# Minibinder design against a helix-turn-helix domain

A helical phenylalanine stood out at this site on the target, a helix-turn-helix domain protein, with charged side chains and a loop nearby.

Target sequence: MALKLARIESRLTQKQLADKIGVTQQTIAKWELGVSTPNHFKHMRAIERELNRPIDKLFSDLFCDRKPTA

Starting 80-residue binder: SRPRKRALLEVFEIMKALLEELERKGASPADIEEFLQVAGKYFQAVLNGADLSDEELKRIVEEGRRDAEETVKKIIRRAN

A model of the two together, with the target as the first chain:
Amino acid sequence: MALKLARIESRLTQKQLADKIGVTQQTIAKWELGVSTPNHFKHMRAIERELNRPIDKLFSDLFCDRKPTA
Amino acid sequence: SRPRKRALLEVFEIMKALLEELERKGASPADIEEFLQVAGKYFQAVLNGADLSDEELKRIVEEGRRDAEETVKKIIRRAN
Repeated sequence: MALKLARIESRLTQKQLADKIGVTQQTIAKWELGVSTPNHFKHMRAIERELNRPIDKLFSDLFCDRKPTA
Repeated sequence: SRPRKRALLEVFEIMKALLEELERKGASPADIEEFLQVAGKYFQAVLNGADLSDEELKRIVEEGRRDAEETVKKIIRRAN
């Protein structure tokens, strides 16, 4: 959810973000649905950079003990 | 696990800071890719280490710090 909202706030389609990160559009869709997660530092950092959000806000299930309050 | 979540954020922030240093120093794309291979190895080890103890995770993070710092030093020496 947070990844999708950040992408939409950045005015990027899934394909546009995928092209910037170097992955497929389907990979972005799976990450946004929580079906999979980025498994490489380079992808995590690229996402953080492109969406200009801290990585622990974009993937709180991976990085935080508690979910952020919306 | 909580130790894995803490270790994952720690290793991410370490590698992010070192990557930013390389970028400030004008490292080439090839040198950046070399660094990213090192950073990726340790990030994946922590990400996949949900069943590792806190001490094992801390060891991976510290080994990654040392390896990444040595890689940065090597890259910077080559650029000079």

That phenylalanine, target F41, faced binder helices 1 and 2. Every change below was made in the binder, on the best design so far, called the working design. However believable, all structures and binding effects here were computed, not measured.

## Design 1: E33→I and F35→R

E33→I and F35→R, applied to the starting binder, yielded a far looser predicted binder. These helix 2 positions had only grazed target K42 and F41, respectively. The variant could not be placed reliably, and such faint original contacts did not explain the loss.

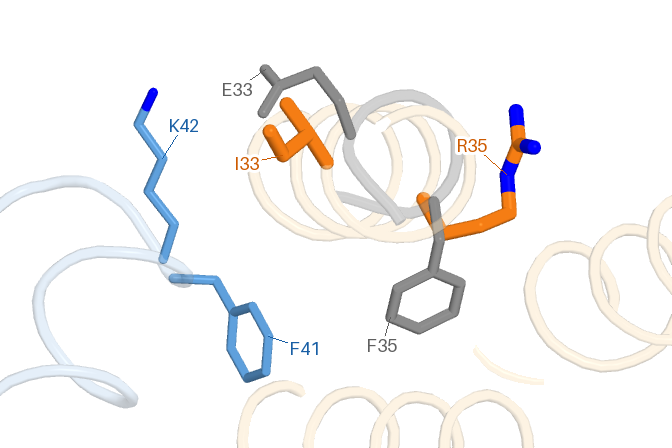
E33→I and F35→R overlaid on the earlier complex near target F41 and K42, with old side chains gray, new ones orange and target residues blue. Only one of the repeated predictions is pictured each time, with dashes for its possible hydrogen bonds; the description keeps to bonds found in a majority of the models.

## Design 2: E23→Y and A39→I

When E23→Y and A39→I were introduced, the modelled complex was much weaker, with no dependable binding arrangement. In helix 1, E23 had formed a salt bridge with target R49, which neutral tyrosine cannot replace. In helix 2, A39 had rested against target F41, where branched isoleucine may have fitted poorly.

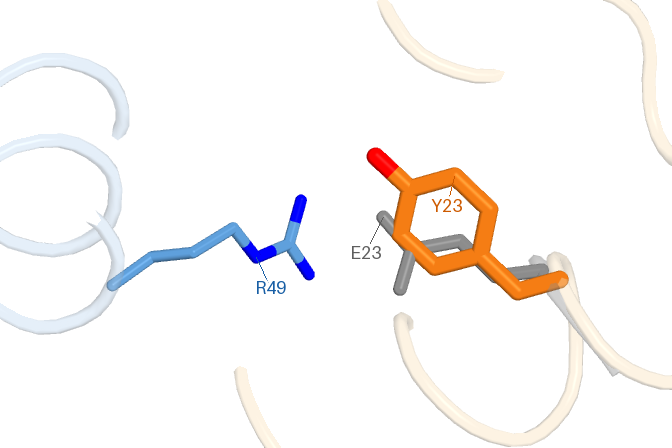
E23→Y overlaid on the earlier complex beside target R49.

## Design 3: L9→F and F12→Y

In simulations, the L9→F and F12→Y variant was predicted to bind more favorably, and it became the working design. On helix 1, L9 had touched only target F63, whereas the larger F9 also reached I55 and D56. Y12 kept the old ring's contacts with target F41, M44, R45, E48, I55 and F63, and added a hydrogen bond to E48. Either gain could have helped.

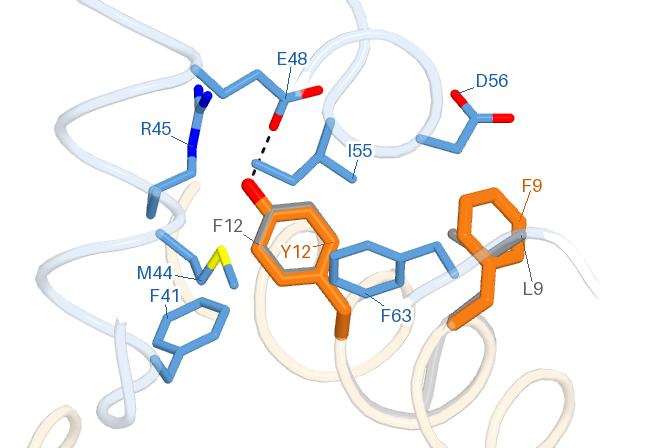
L9→F and F12→Y with target F41, M44, R45, E48, I55, D56 and F63.

## Design 4: K16→H and Q44→A

In silico, the predicted affinity of the K16→H and Q44→A variant declined. Helix 1's K16 had formed a salt bridge with target E48, despite lying near the positive R45. Histidine, shorter and mostly neutral, made a hydrogen bond to E48 instead, probably a poorer exchange. Binder position 44 only brushed target N39 before and after.

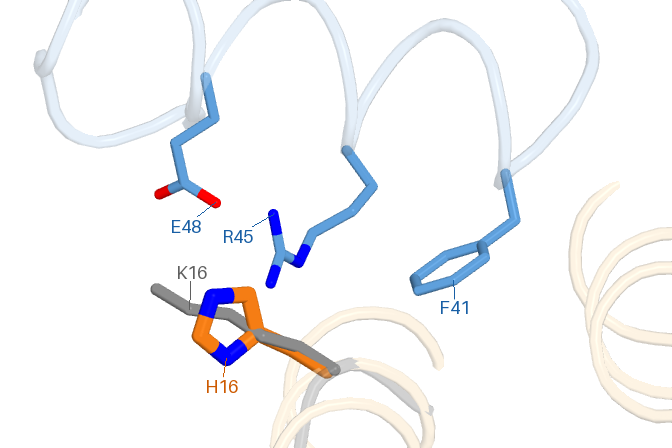
K16→H with target F41, R45 and E48.

## Design 5: K5→A

Predicted effect on affinity, K5→A: strongly detrimental. Helix 1's K5 had hydrogen-bonded to the backbone of target C64 and lain against D65; alanine touched only F63. The binder shifted, and its L8 lost target L62 and F63. The long lysine apparently helped hold this end of the helix on the target loop.

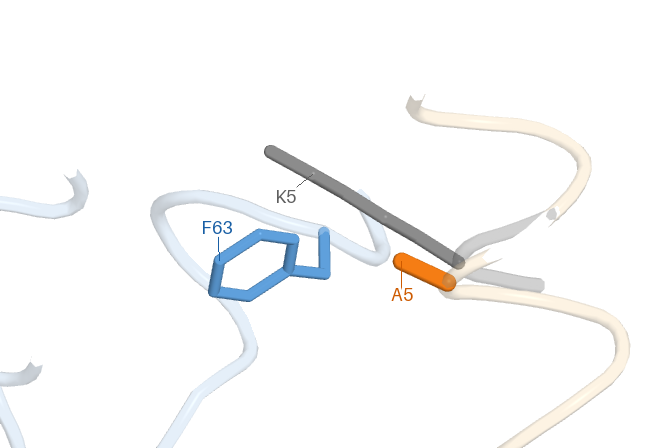
K5→A near target F63, with the old binder overlaid on the new arrangement.

## Design 6: G40→R

G40→R, applied to the working design, yielded a tighter predicted binder and was carried forward. The helix 2 glycine had scarcely reached target H40 and F41. Arginine lay against H40, and binder Q44 gained a hydrogen bond to the backbone of target N39. Replacing flexible glycine may also have steadied the helix.

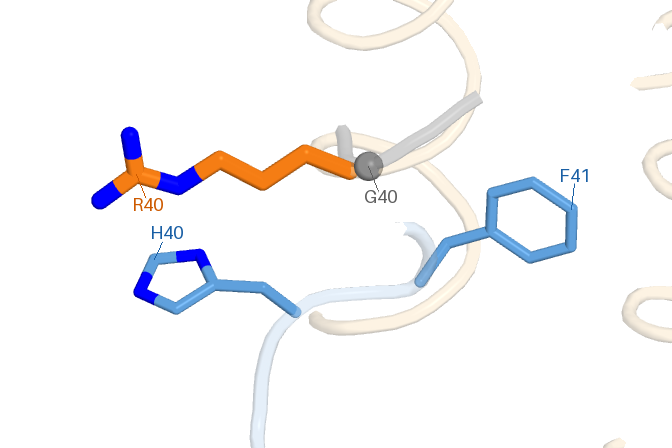
G40→R beside target H40 and F41.

## Design 7: E23→D and A39→L

When E23→D and A39→L were introduced, the predicted complex was far weaker and had no reliable geometry. Aspartate kept the charge but may have been too short to reach target R49. Alternatively, leucine may have sat badly against target F41.

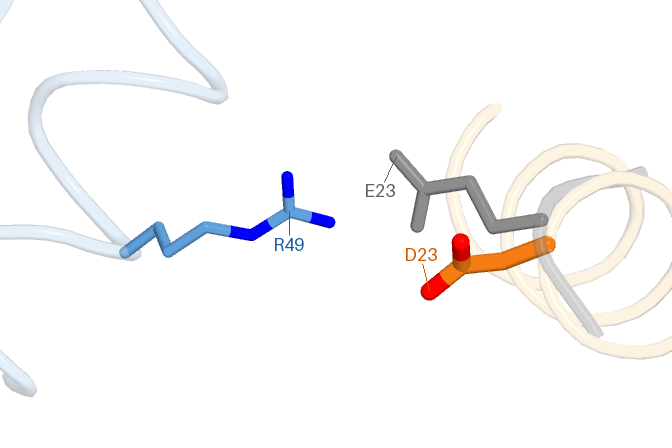
E23→D overlaid on the earlier complex beside target R49.

## Design 8: K16→A and L36→R

In simulations, the K16→A and L36→R variant was expected to bind much less favorably. Alanine gave up the salt bridge to target E48 and the contact with R45. Helix 2's L36 had covered target F41 and K42, but arginine found no lasting partner, perhaps repelled by that lysine. Binder E20 also lost its salt bridge to target R45.

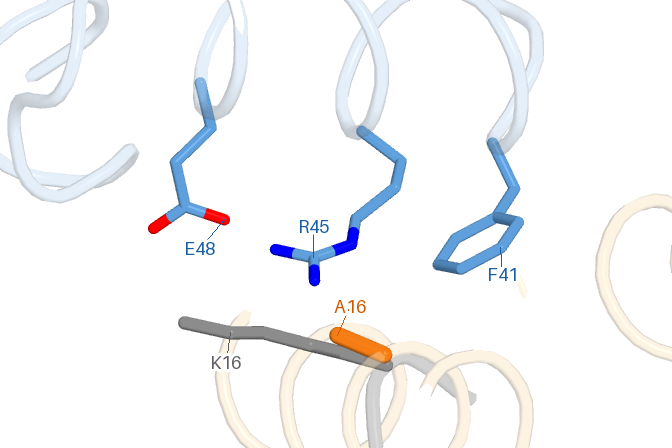
K16→A with target F41, R45 and E48.

## Design 9: K5→F and E20→K

In silico, the computed affinity of the K5→F and E20→K variant fell sharply. F5 touched target T37 and L62, abandoning the lysine's contacts with F63 and C64. The charge reversal at position 20, in helix 1, removed the salt bridge to target R45. The binder moved, and its L8 and Y12 both lost target F63.

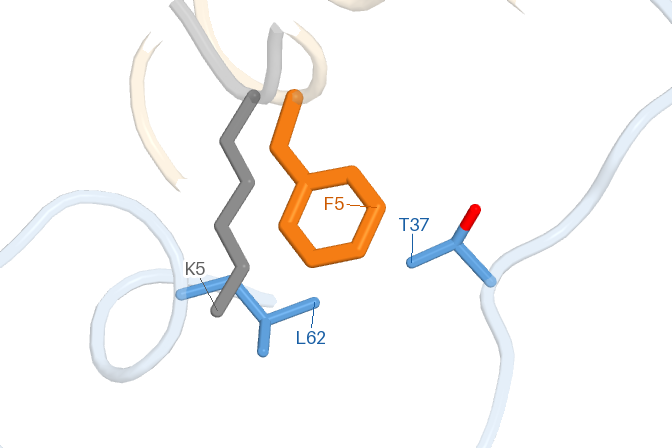
K5→F near target T37 and L62, with the old binder overlaid on the new arrangement.

## Design 10: E20→W and F43→L

Expected effect on affinity, E20→W with F43→L: severely detrimental. No trustworthy complex emerged. Tryptophan could not replace the salt bridge to target R45. Helix 2's F43 had nestled among target N39, H40, F41, M44 and F63, a space leucine might have underfilled.

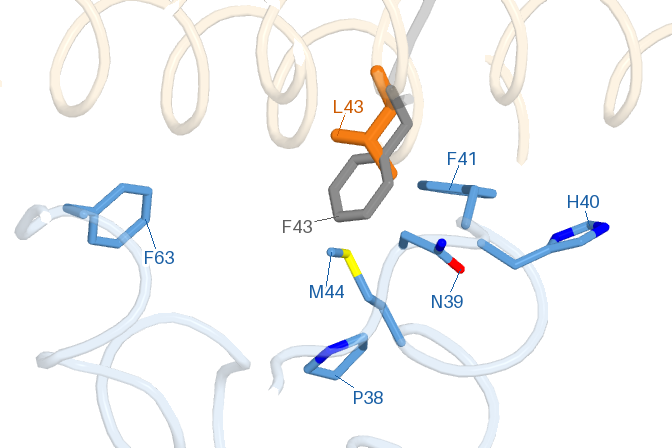
F43→L with target P38, N39, H40, F41, M44 and F63.

## Design 11: E20→V and A39→N

E20→V and A39→N, applied together, yielded a much looser modelled binder. Valine lost the pairing with target R45, and polar asparagine did not keep alanine's contact with the target F41 ring. The binder settled differently, with its L8 leaving target L62 and F63.

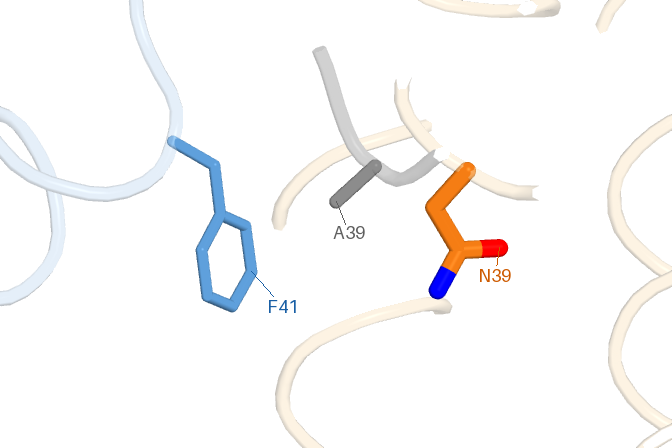
A39→N beside target F41.

## Design 12: Y12→F and E20→L

When Y12→F and E20→L were introduced, the computed complex was far weaker, its arrangement uncertain. Phenylalanine lacked the hydroxyl that had bonded to target E48, but the starting binder had docked with F12. Suspicion therefore fell more on losing E20's salt bridge to target R45.

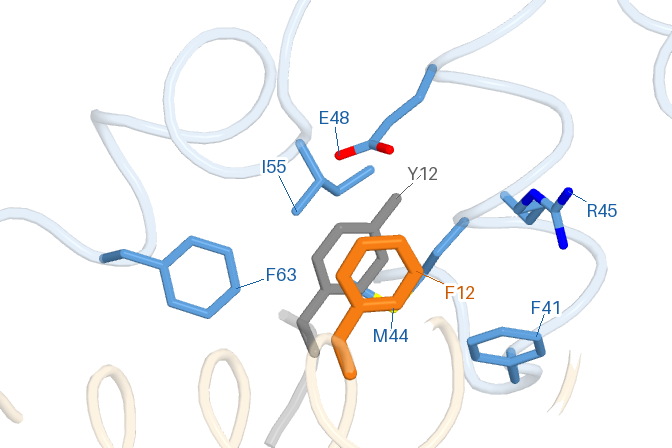
Y12→F with target F41, M44, R45, E48, I55 and F63.

## Design 13: L8→Y and Y12→V

In simulations, the L8→Y and Y12→V variant was predicted to bind far less favorably and found no convincing position. Helix 1's L8 had fitted against target L62 and F63, where tyrosine may have been too bulky. Valine at position 12 could offer neither the ring's broad coverage nor its hydrogen bond to target E48.

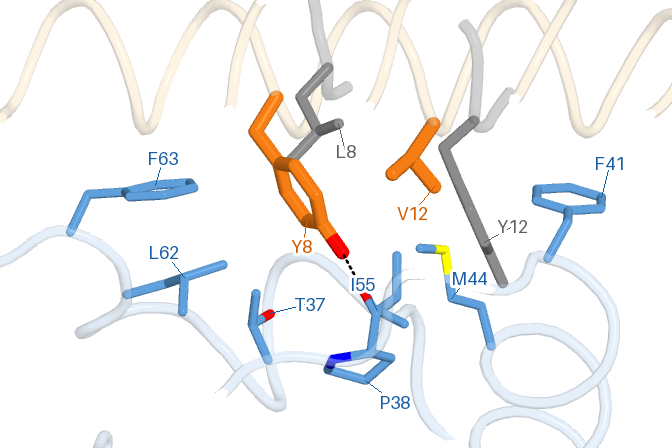
L8→Y and Y12→V with target T37, P38, F41, M44, I55, L62 and F63.

## Design 14: R6→F and K25→R

In silico, the predicted affinity of the R6→F and K25→R variant improved, making it the working design. Helix 1's R6 had touched target C64, while phenylalanine spread across C64, D65 and R66. Binder K5 also gained target D61, and binder F9 gained C64 and D65. Position 25 made no persistent contact either way, so F6 was the likelier contributor, though it was not tested alone.

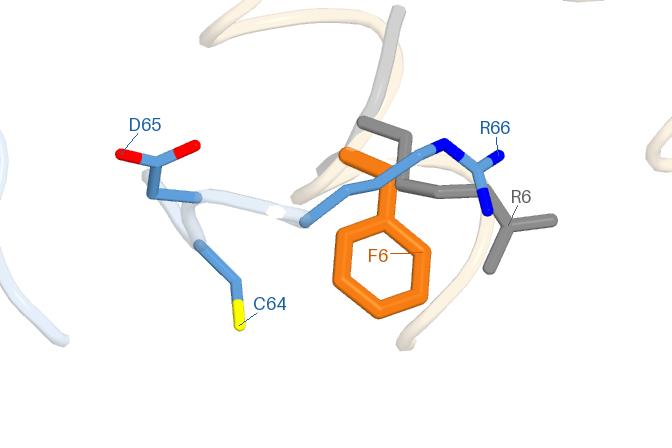
R6→F with target C64, D65 and R66.

## Design 15: R40→S

Predicted effect on affinity, R40→S: essentially none, and R40 stayed. Arginine had touched and hydrogen-bonded to target H40. Serine kept the contact and bonded to the backbone of target F41 instead, suggesting that neither length nor positive charge was essential here.

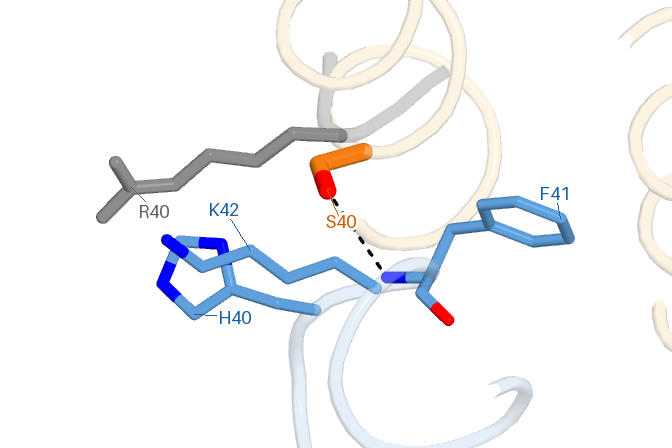
R40→S with target H40, F41 and K42.

## Design 16: R4→K and A39→E

R4→K and A39→E, applied to the working design, yielded a looser predicted binder. Position 4, in helix 1, lost only a marginal contact with target L62. Glutamate still touched target F41, so a larger residue could fit, though its charge may have suited the ring poorly. Target R45 also switched its salt bridge from binder E20 to E23.

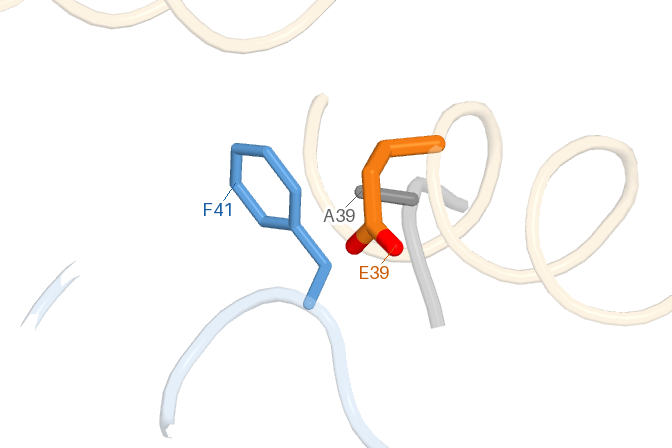
A39→E beside target F41.

## Design 17: M15→E

When M15→E was introduced, the modelled complex was about as tight, and M15 stayed. Both side chains lay against target F41 from helix 1, and in the variant binder K16 reached that ring too. Glutamate's methylene groups may have stood in for methionine.

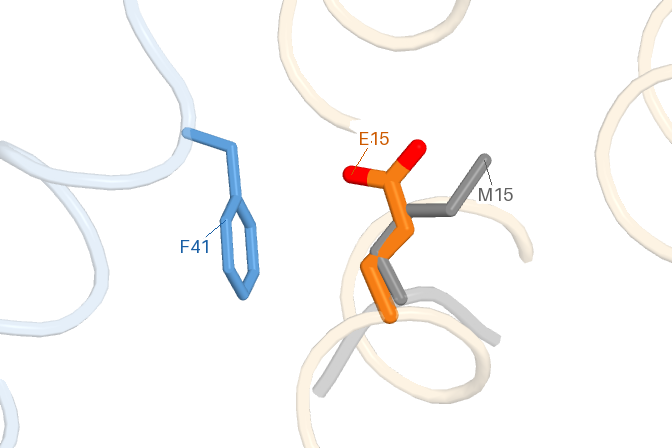
M15→E beside target F41.

## The best design

Design 14 was best overall, carrying R6→F, L9→F, F12→Y, K25→R and G40→R. It was predicted to bind far better than the starting binder, with a confidently modelled interface.

Final sequence: SRPRKFALFEVYEIMKALLEELERRGASPADIEEFLQVARKYFQAVLNGADLSDEELKRIVEEGRRDAEETVKKIIRRAN

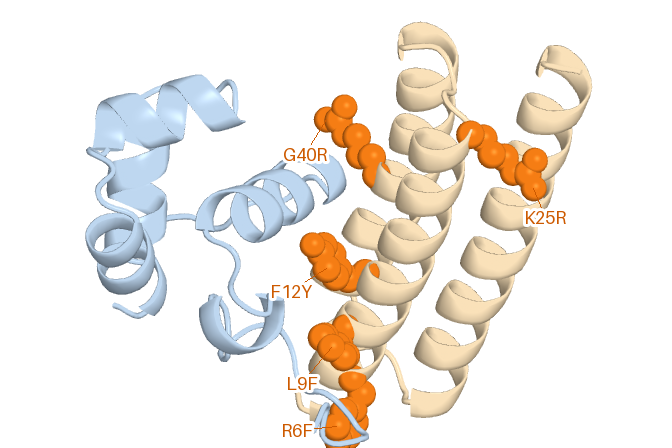
The final complex, with the target pale blue, the binder pale orange and side chains differing from the start shown as orange spheres.

## What this target wants from a binder

The predictions favored aromatic coverage of the surface around target F41, M44, I55 and F63. Binder Y12 and F43 sat at its center, with Y12 also bonding to target E48. Binder F6 and F9 extended coverage along the target's C64–D65 loop, beside binder L8 and the long K5, whose replacement by alanine was enough for a large predicted loss.

Around target F41, the models favored keeping binder L36 and the small A39, while position 15 accepted methionine or glutamate. At binder position 40, arginine outperformed glycine and serine matched arginine, both touching target H40 and offering a hydrogen bond.

Complementary charges completed the interface: binder K16 with target E48, E20 with R45, and E23 with R49. The predictions argued against removing or shortening these side chains, shrinking the central rings, or replacing A39. Those warnings all came from paired changes, so the cost of each alone remained uncertain.